Researcher: How does a binder cover a surface where oily side chains lie among charged ones, without burying a charge unpaired? That is the problem posed by this DUF1795 domain-containing protein from a Calditrichota bacterium.

The target sequence is: MPYVSVNFSKMSLKAPENWLFGQVKTEIWARSEARIGVLRIRKIDDAAPDKTVAELEENLRQFINAADLQTVFDVRKPVTSDYVFGGYSYFSSAQHKDLFIRGWYLQRNNCLILGAYACPKSQYQSETAVRECQESQRIMLTVQPES

The starting 94-residue minibinder is: MKKKKTRTFEYGDDDDDDFDDVTFHESDEDDSKVIEIVKAQRAFDLYSDYLKYLFKLKKLLKEFKENGGKDDEILKEIIKYILKIIKVMIEIKQ

A model of the two together, with the target as the first chain:
């Protein structure tokens, strides 16, 4: 499936053409036609001074552990001078919903981009949810903040 | 030319209830399920808010130092973001 450009007021990205996008305030919501899960993307401006992956991971662990969540970390770091990228996964039962969540952080330029794909826990290993999650990761890697 | 639906929804900015009225392209059962998933991502919301407040605070502290530590408006903003961070840390423990 070819990826197509999608432009928003504060960022652009590339996604498979069968994905649907909406914008809520300053975050983007995205889903494939299969609609098992949803990808959320947020942009944090002025995030330049701290480039260390360890600091981002430490903050994340504090929040996941403090929320009494089951944590699985899977960090991938394509080391370049242009960006830092990492990922994590966990299960959540907050708000009486059992979810699988795969999150990402992408630091590019002076911006930190946070993404999360979430789907029902009962479906997270389904072929469709796995595909949506893989596509979500590919989408995240294409995000460019507005210069 | 209907193929490329940008599907961007501009929505009210002032309410705590913003997610209750969000739709991707129409108000139906499919949108309701997406909204329920989004509303249940408490840790992502708190983590994102914490990072946003932390980076803003770091910028304000740098500006305060460069201003010689005497700008009362910057100090008020610093206090505001410290309180926002404290609130997030309290909420994550609930």
């Amino acid at each position: 499936m070819p990826y197509v450009s999608v432009n928003f007021s504060k960022m652009s990205l590339k996604a498979p053409e069968n994905w649907l996008f909406g914008q809520v305030k300053t975050e983007i919501w995205a889903r494939s036609e299969a609609r098992i899960g949803v990808l959320r993307i947020r942009k944090i401006d002025d995030a330049a001074p701290d480039k260390t992956v360890a600091e981002l991971e430490e903050n994340l662990r504090q929040f996941i552990n403090a929320a009494d969540l089951q944590t699985v970390f899977d960090v991938r770091k394509p080391v370049t001078s242009d960006y830092v990228f990492g990922g994590y996964s966990y299960f959540s039962s907050a708000q009486h919903k059992d979810l699988f969540i795969r999150g990402w952080y992408l630091q590019r330029n002076n911006c930190l981009i946070l993404g999360a794909y979430a789907c029902p826990k009962s479906q997270y290993q389904s072929e469709t949810a796995v595909r949506e999650c893989q596509e979500s990761q590919r989408i995240m890697l294409t995000v460019q903040p507005e210069s | 030319m209907k193929k490329k639906k940008t599907r961007t929804f501009e929505y009210g900015d002032d309410d705590d209830d913003d997610f209750d009225d969000v739709t991707f392209h129409e108000s139906d059962e499919d949108d309701s399920k997406v909204i329920e998933i989004v509303k249940a991502q408490r840790a992502f919301d708190l983590y994102s808010d914490y990072l946003k407040y932390l980076f803003k605070l770091k910028k304000l502290l740098k500006e305060f130092k460069e201003n010689g530590g005497k700008d009362d408006e910057i100090l008020k903003e610093i206090i505001k973001y410290i309180l926002k961070i404290i609130k997030v840390m309290i909420e994550i423990k609930q």

Modeller: Every structure and binding effect here is computed, not measured. Each mutant alters the binder, starting from the best design so far, and its mutations carry forward only if predicted binding improves.

Researcher: Is Q to M at position 41, with Y to F at position 47, a gain, a loss or neutral?

Modeller: A predicted gain, so both carry forward. Loop residue 41 trades a hydrogen bond to target R40 for packing against R40 and A116, still touching A118. In helix 2, residue 47 loses its hydrogen bond to the target's L56 backbone but stays against N59, L60 and F63. Extra nonpolar contact may help, though neither mutation is isolated.

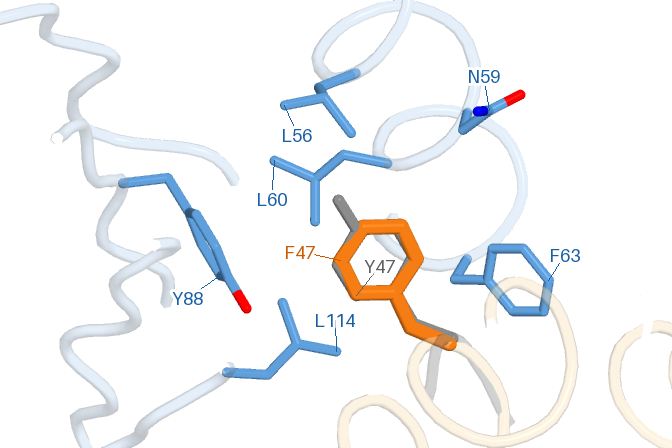
Y to F at position 47, old side chain gray and new orange, with target residues including L56 and F63 blue. Each close-up shows one of several predicted models, with close polar atoms joined by dashes; the text goes by what most predictions agree on, which may be fewer bonds.

Researcher: Which way does affinity shift with Y to H at position 11, M to Q at 41, S to E at 48 and L to N at 51?

Modeller: Sharply downward, in the prediction. The binder shifts, and although its E48 pairs with target R42, Q41 and N51 give up packing on target A116, A118 and L114. Polar amides probably suit that nonpolar patch poorly.

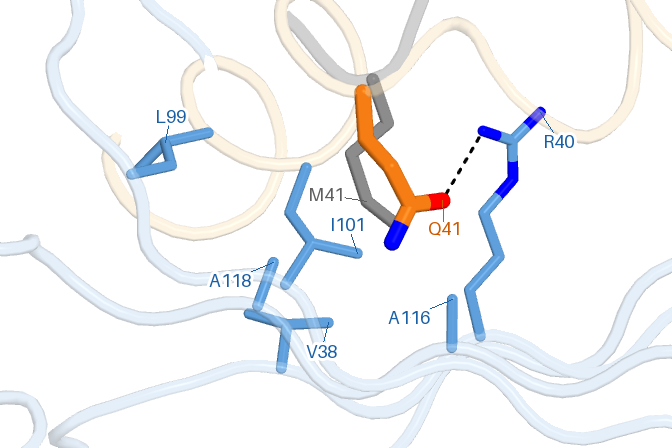
M to Q at position 41, with target R40, A116 and A118.

Researcher: What do K to W at position 5 and S to M at 48 do to the strength of the complex?

Modeller: They are predicted to weaken it. The tryptophan finds target F21 and W29, but the binder's early loop loses backbone hydrogen bonds to target S5 and N7. Methionine also forfeits the serine's hydrogen bond to target R42. Either loss could matter.

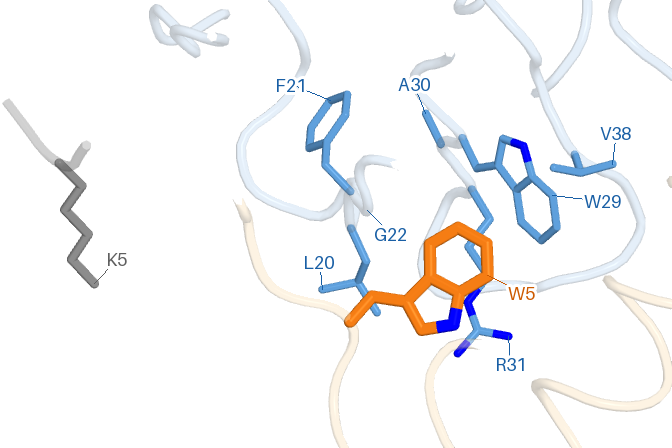
K to W at position 5, old binder overlaid on the new pose, with target F21 and W29.

Researcher: How would you label M to Y at position 41 with I to T at 92?

Modeller: A large predicted loss. Tyrosine reaches target Y90 but leaves A118, and the binder moves, suggesting the ring fits awkwardly. In helix 3, residue 92 still touches target F63.

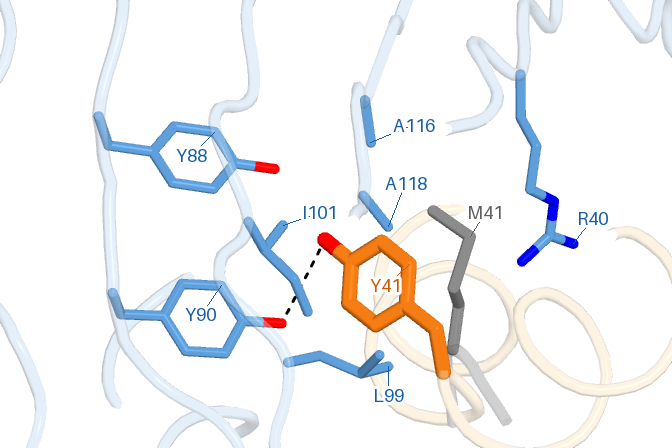
M to Y at position 41, with target Y90, I101 and A116.

Researcher: Where does affinity go with K to R at position 4, Y to E at 11, F to L at 44 and I to F at 92?

Modeller: Steeply down, as modelled. In helix 2, leucine lacks the ring's contacts with target R42, L114 and G115, perhaps leaving that surface underfilled. Binder residue 11 also leaves target Q23, while binder F92 gains contacts.

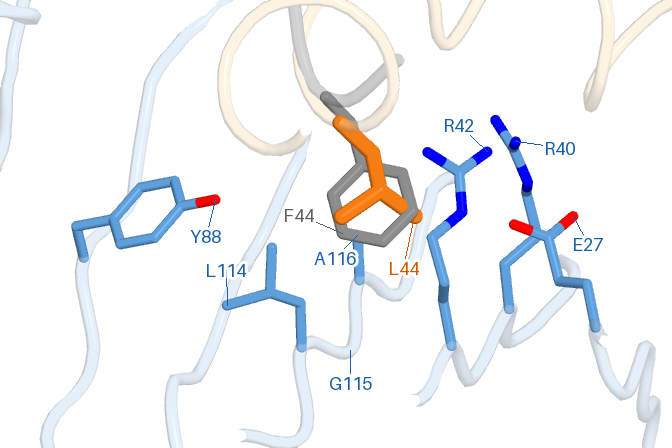
F to L at position 44, with target R42, L114 and G115.

Researcher: What happens to the complex with R to V at position 7, T to S at 23, D to Y at 45 and M to F at 89?

Modeller: It is expected to weaken. Binder residue 7 loses its backbone pairing with target S5 and N7, and residue 45 its salt bridge to target R40. These may outweigh the new phenylalanine's packing against target F63 and A66.

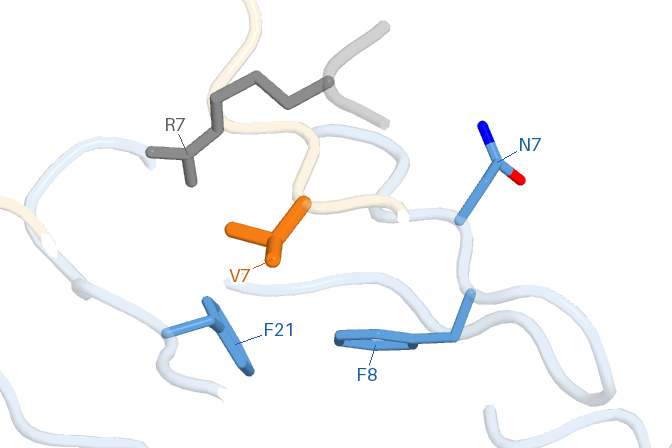
R to V at position 7, old binder overlaid, with target N7 and F21.

Researcher: Gain, loss or neutral for Y to R at position 11, E to F at 36, L to F at 46 and K to H at 59?

Modeller: A large computed loss. Binder residues 36 and 59 lose salt bridges to target K97 and D46 respectively, residue 11 disengages, and the pose changes. The missing charge pairs are plausible causes.

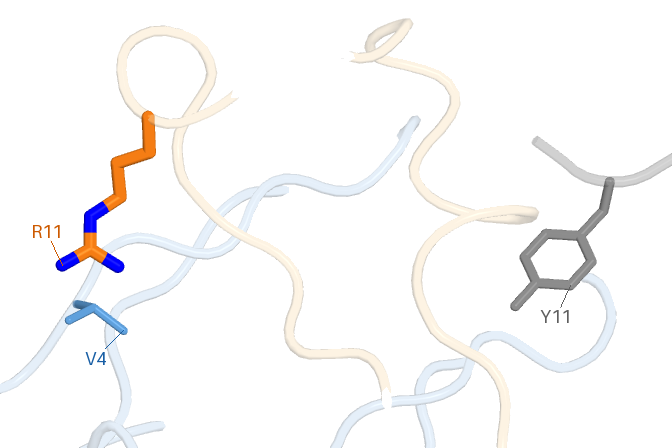
Y to R at position 11, old binder overlaid, with target V4.

Researcher: Which direction does affinity take with F to L at position 9, F to M at 19, F to Y at 24 and F to W at 47?

Modeller: Neither; predicted affinity is about the same. The binder repositions, with residues 9 and 24 leaving target F21, while tryptophan reaches target Y88 and L114. Gains and losses may cancel.

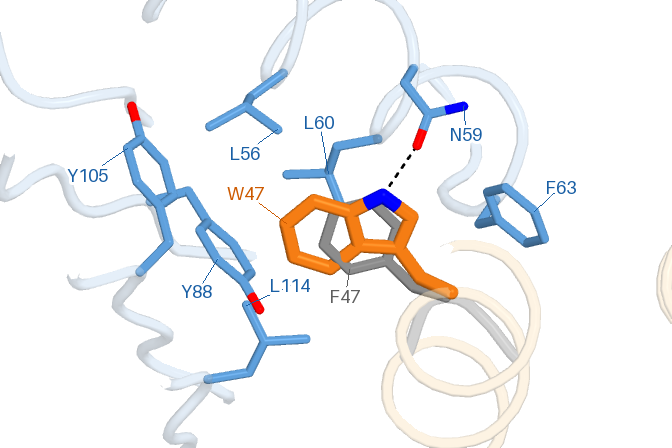
F to W at position 47, with target F63, Y88 and L114.

Researcher: Do V to A at position 38 and Y to F at 50 change the complex's strength?

Modeller: Nothing notable is predicted. Alanine, in helix 1, retains the contacts with target W29, V38 and R40. Binder residue 50 leaves target N59 but stays against F63.

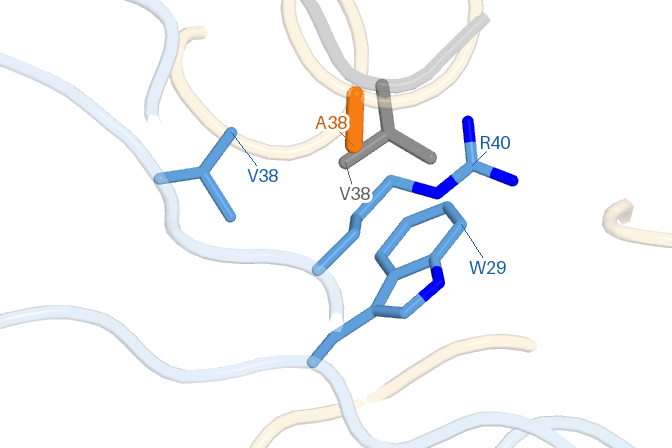
V to A at position 38, with target W29, V38 and R40.

Researcher: What label fits F to L at position 9, E to D at 29, D to N at 31 and F to Y at 47?

Modeller: Neutral, by prediction. Salt bridges to target R35 and R31 disappear, as does binder residue 9's packing, while tyrosine restores the hydrogen bond to target L56. The contacts don't explain why so much loss costs so little.

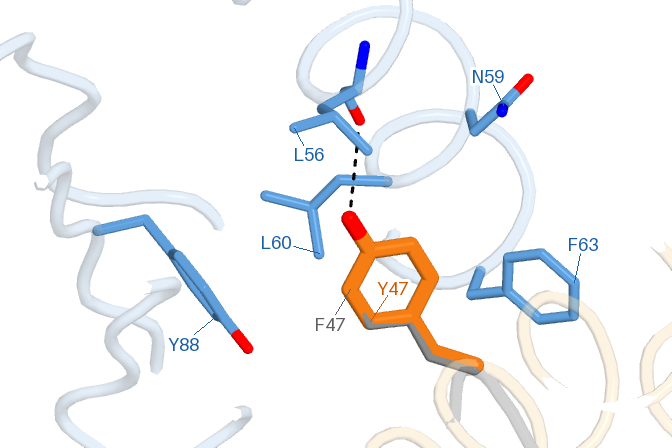
F to Y at position 47, with target L56, L60 and F63.

Researcher: Does affinity rise or fall with R to Y at position 7, T to N at 8, D to N at 16 and V to F at 22?

Modeller: It is expected to hold about level. Tyrosine keeps a backbone hydrogen bond to target N7 and lies against V6, F8 and F21. Binder residue 22 still meets target V24 and W29.

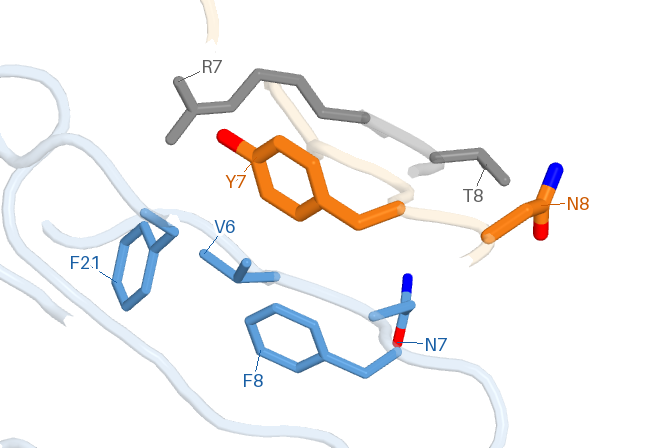
R to Y at position 7 and T to N at 8, old binder overlaid, with target V6, N7 and F21.

Researcher: What do E to S at position 36 and D to M at 45 do to the complex?

Modeller: They weaken it in the prediction. Salt bridges to target K97 and R40 give way to glancing contacts. Earlier mutants lacking either acid also fared worse, suggesting that charge pairing matters here, though neither is changed alone.

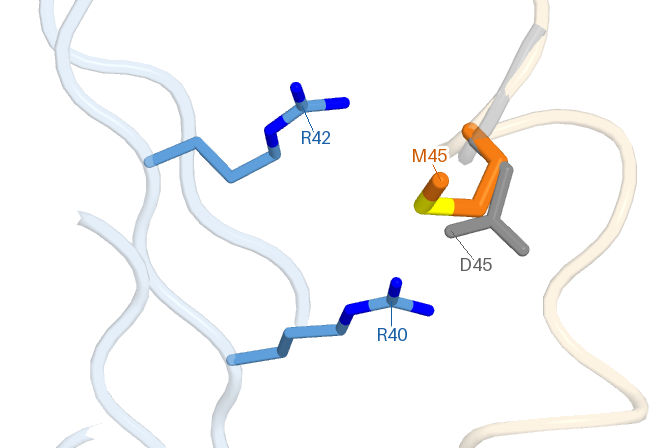
D to M at position 45, with target R40 and R42.

Researcher: How do you class F to Y at position 19, V to A at 38, F to W at 44 and D to N at 49?

Modeller: A predicted gain, and all four join the best design so far. The loop tyrosine adds hydrogen bonds to target E27, R40 and R42. Tryptophan keeps the old ring's packing and hydrogen-bonds to target Y88. Asparagine swaps a salt bridge with target R42 for a hydrogen bond, and alanine preserves its site's contacts. Rings bearing polar groups may suit this mixed surface, but the credit belongs to the set.

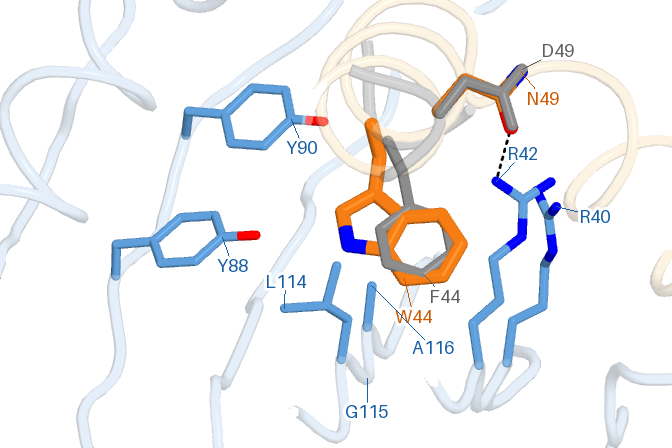
F to W at position 44 and D to N at 49, with target R42, Y88 and L114.

Researcher: From there, how does affinity move with T to I at position 6, W to F at 44, F to Y at 47 and K to E at 52?

Modeller: Hardly at all, as computed. Binder residue 44 loses hydrogen bonds to target Y88 and Y90. Tyrosine's bond to target L56 and glutamate's salt bridge to target R42 may compensate.

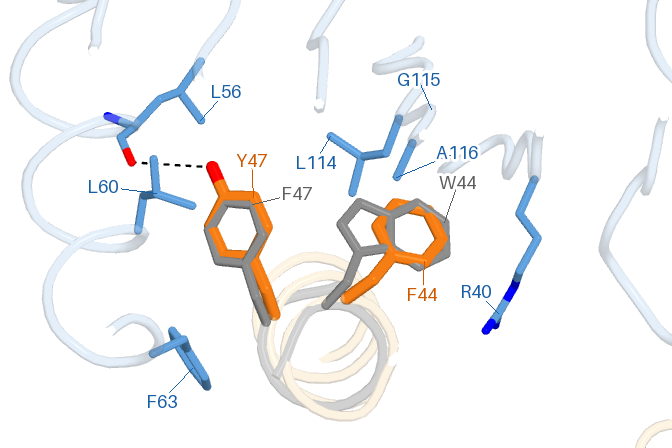
W to F at position 44 and F to Y at 47, with target L56, F63 and L114.

Researcher: How do D to E at position 18 and A to F at 43 affect the complex's strength?

Modeller: No notable change is predicted. Neither acid holds a lasting contact. The phenylalanine settles against target L60, F63, I64 and Y90, but binder W44 loses its hydrogen bond to target Y88, possibly offsetting that.

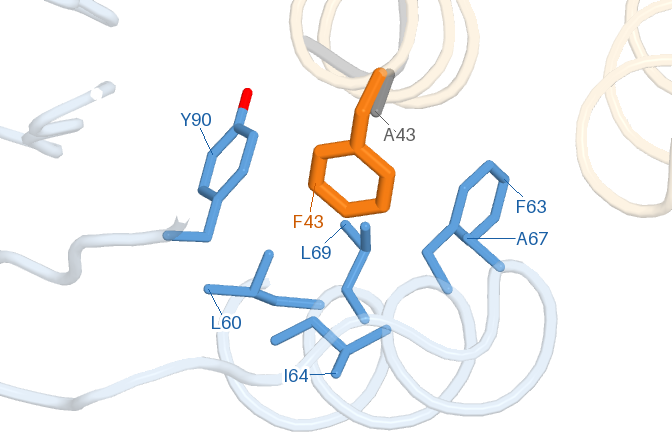
A to F at position 43, with target F63, I64 and Y90.

Researcher: Which design is best overall?

Modeller: The one carrying Y19, A38, M41, W44, F47 and N49. It has a confidently modelled interface and is predicted to bind far better than the start.

Its sequence is: MKKKKTRTFEYGDDDDDDYDDVTFHESDEDDSKVIEIAKAMRAWDLFSNYLKYLFKLKKLLKEFKENGGKDDEILKEIIKYILKIIKVMIEIKQ

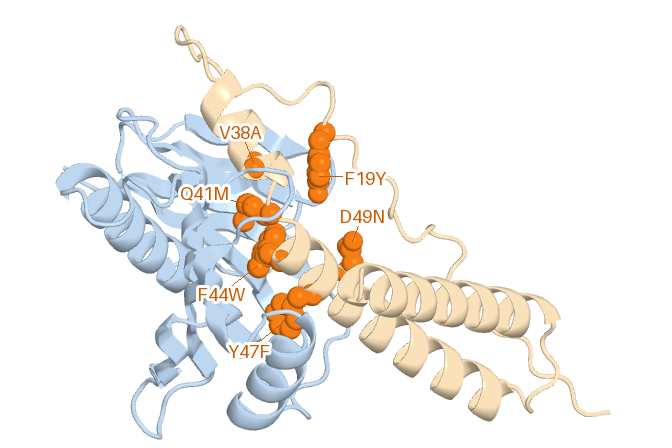
The final complex, target pale blue and binder pale orange, with side chains that differ from the start as orange spheres.

Researcher: What does this target want from a binder?

Modeller: The predictions favor methionine at binder position 41 and an aromatic ring at 44, over the target strand bearing L114 and A116. Another ring at 47 meets the target helix around F63, with F, Y and W all appearing tolerable. Around this core they favor polar partners: binder Y19 and S48 for the target's arginines, and binder E36, D45 and K59 opposite target K97, R40 and D46.

They disfavor mutants with glutamine or tyrosine at 41, leucine at 44, or those salt bridges removed. Because the mutations come in groups, each of these preferences remains an inference.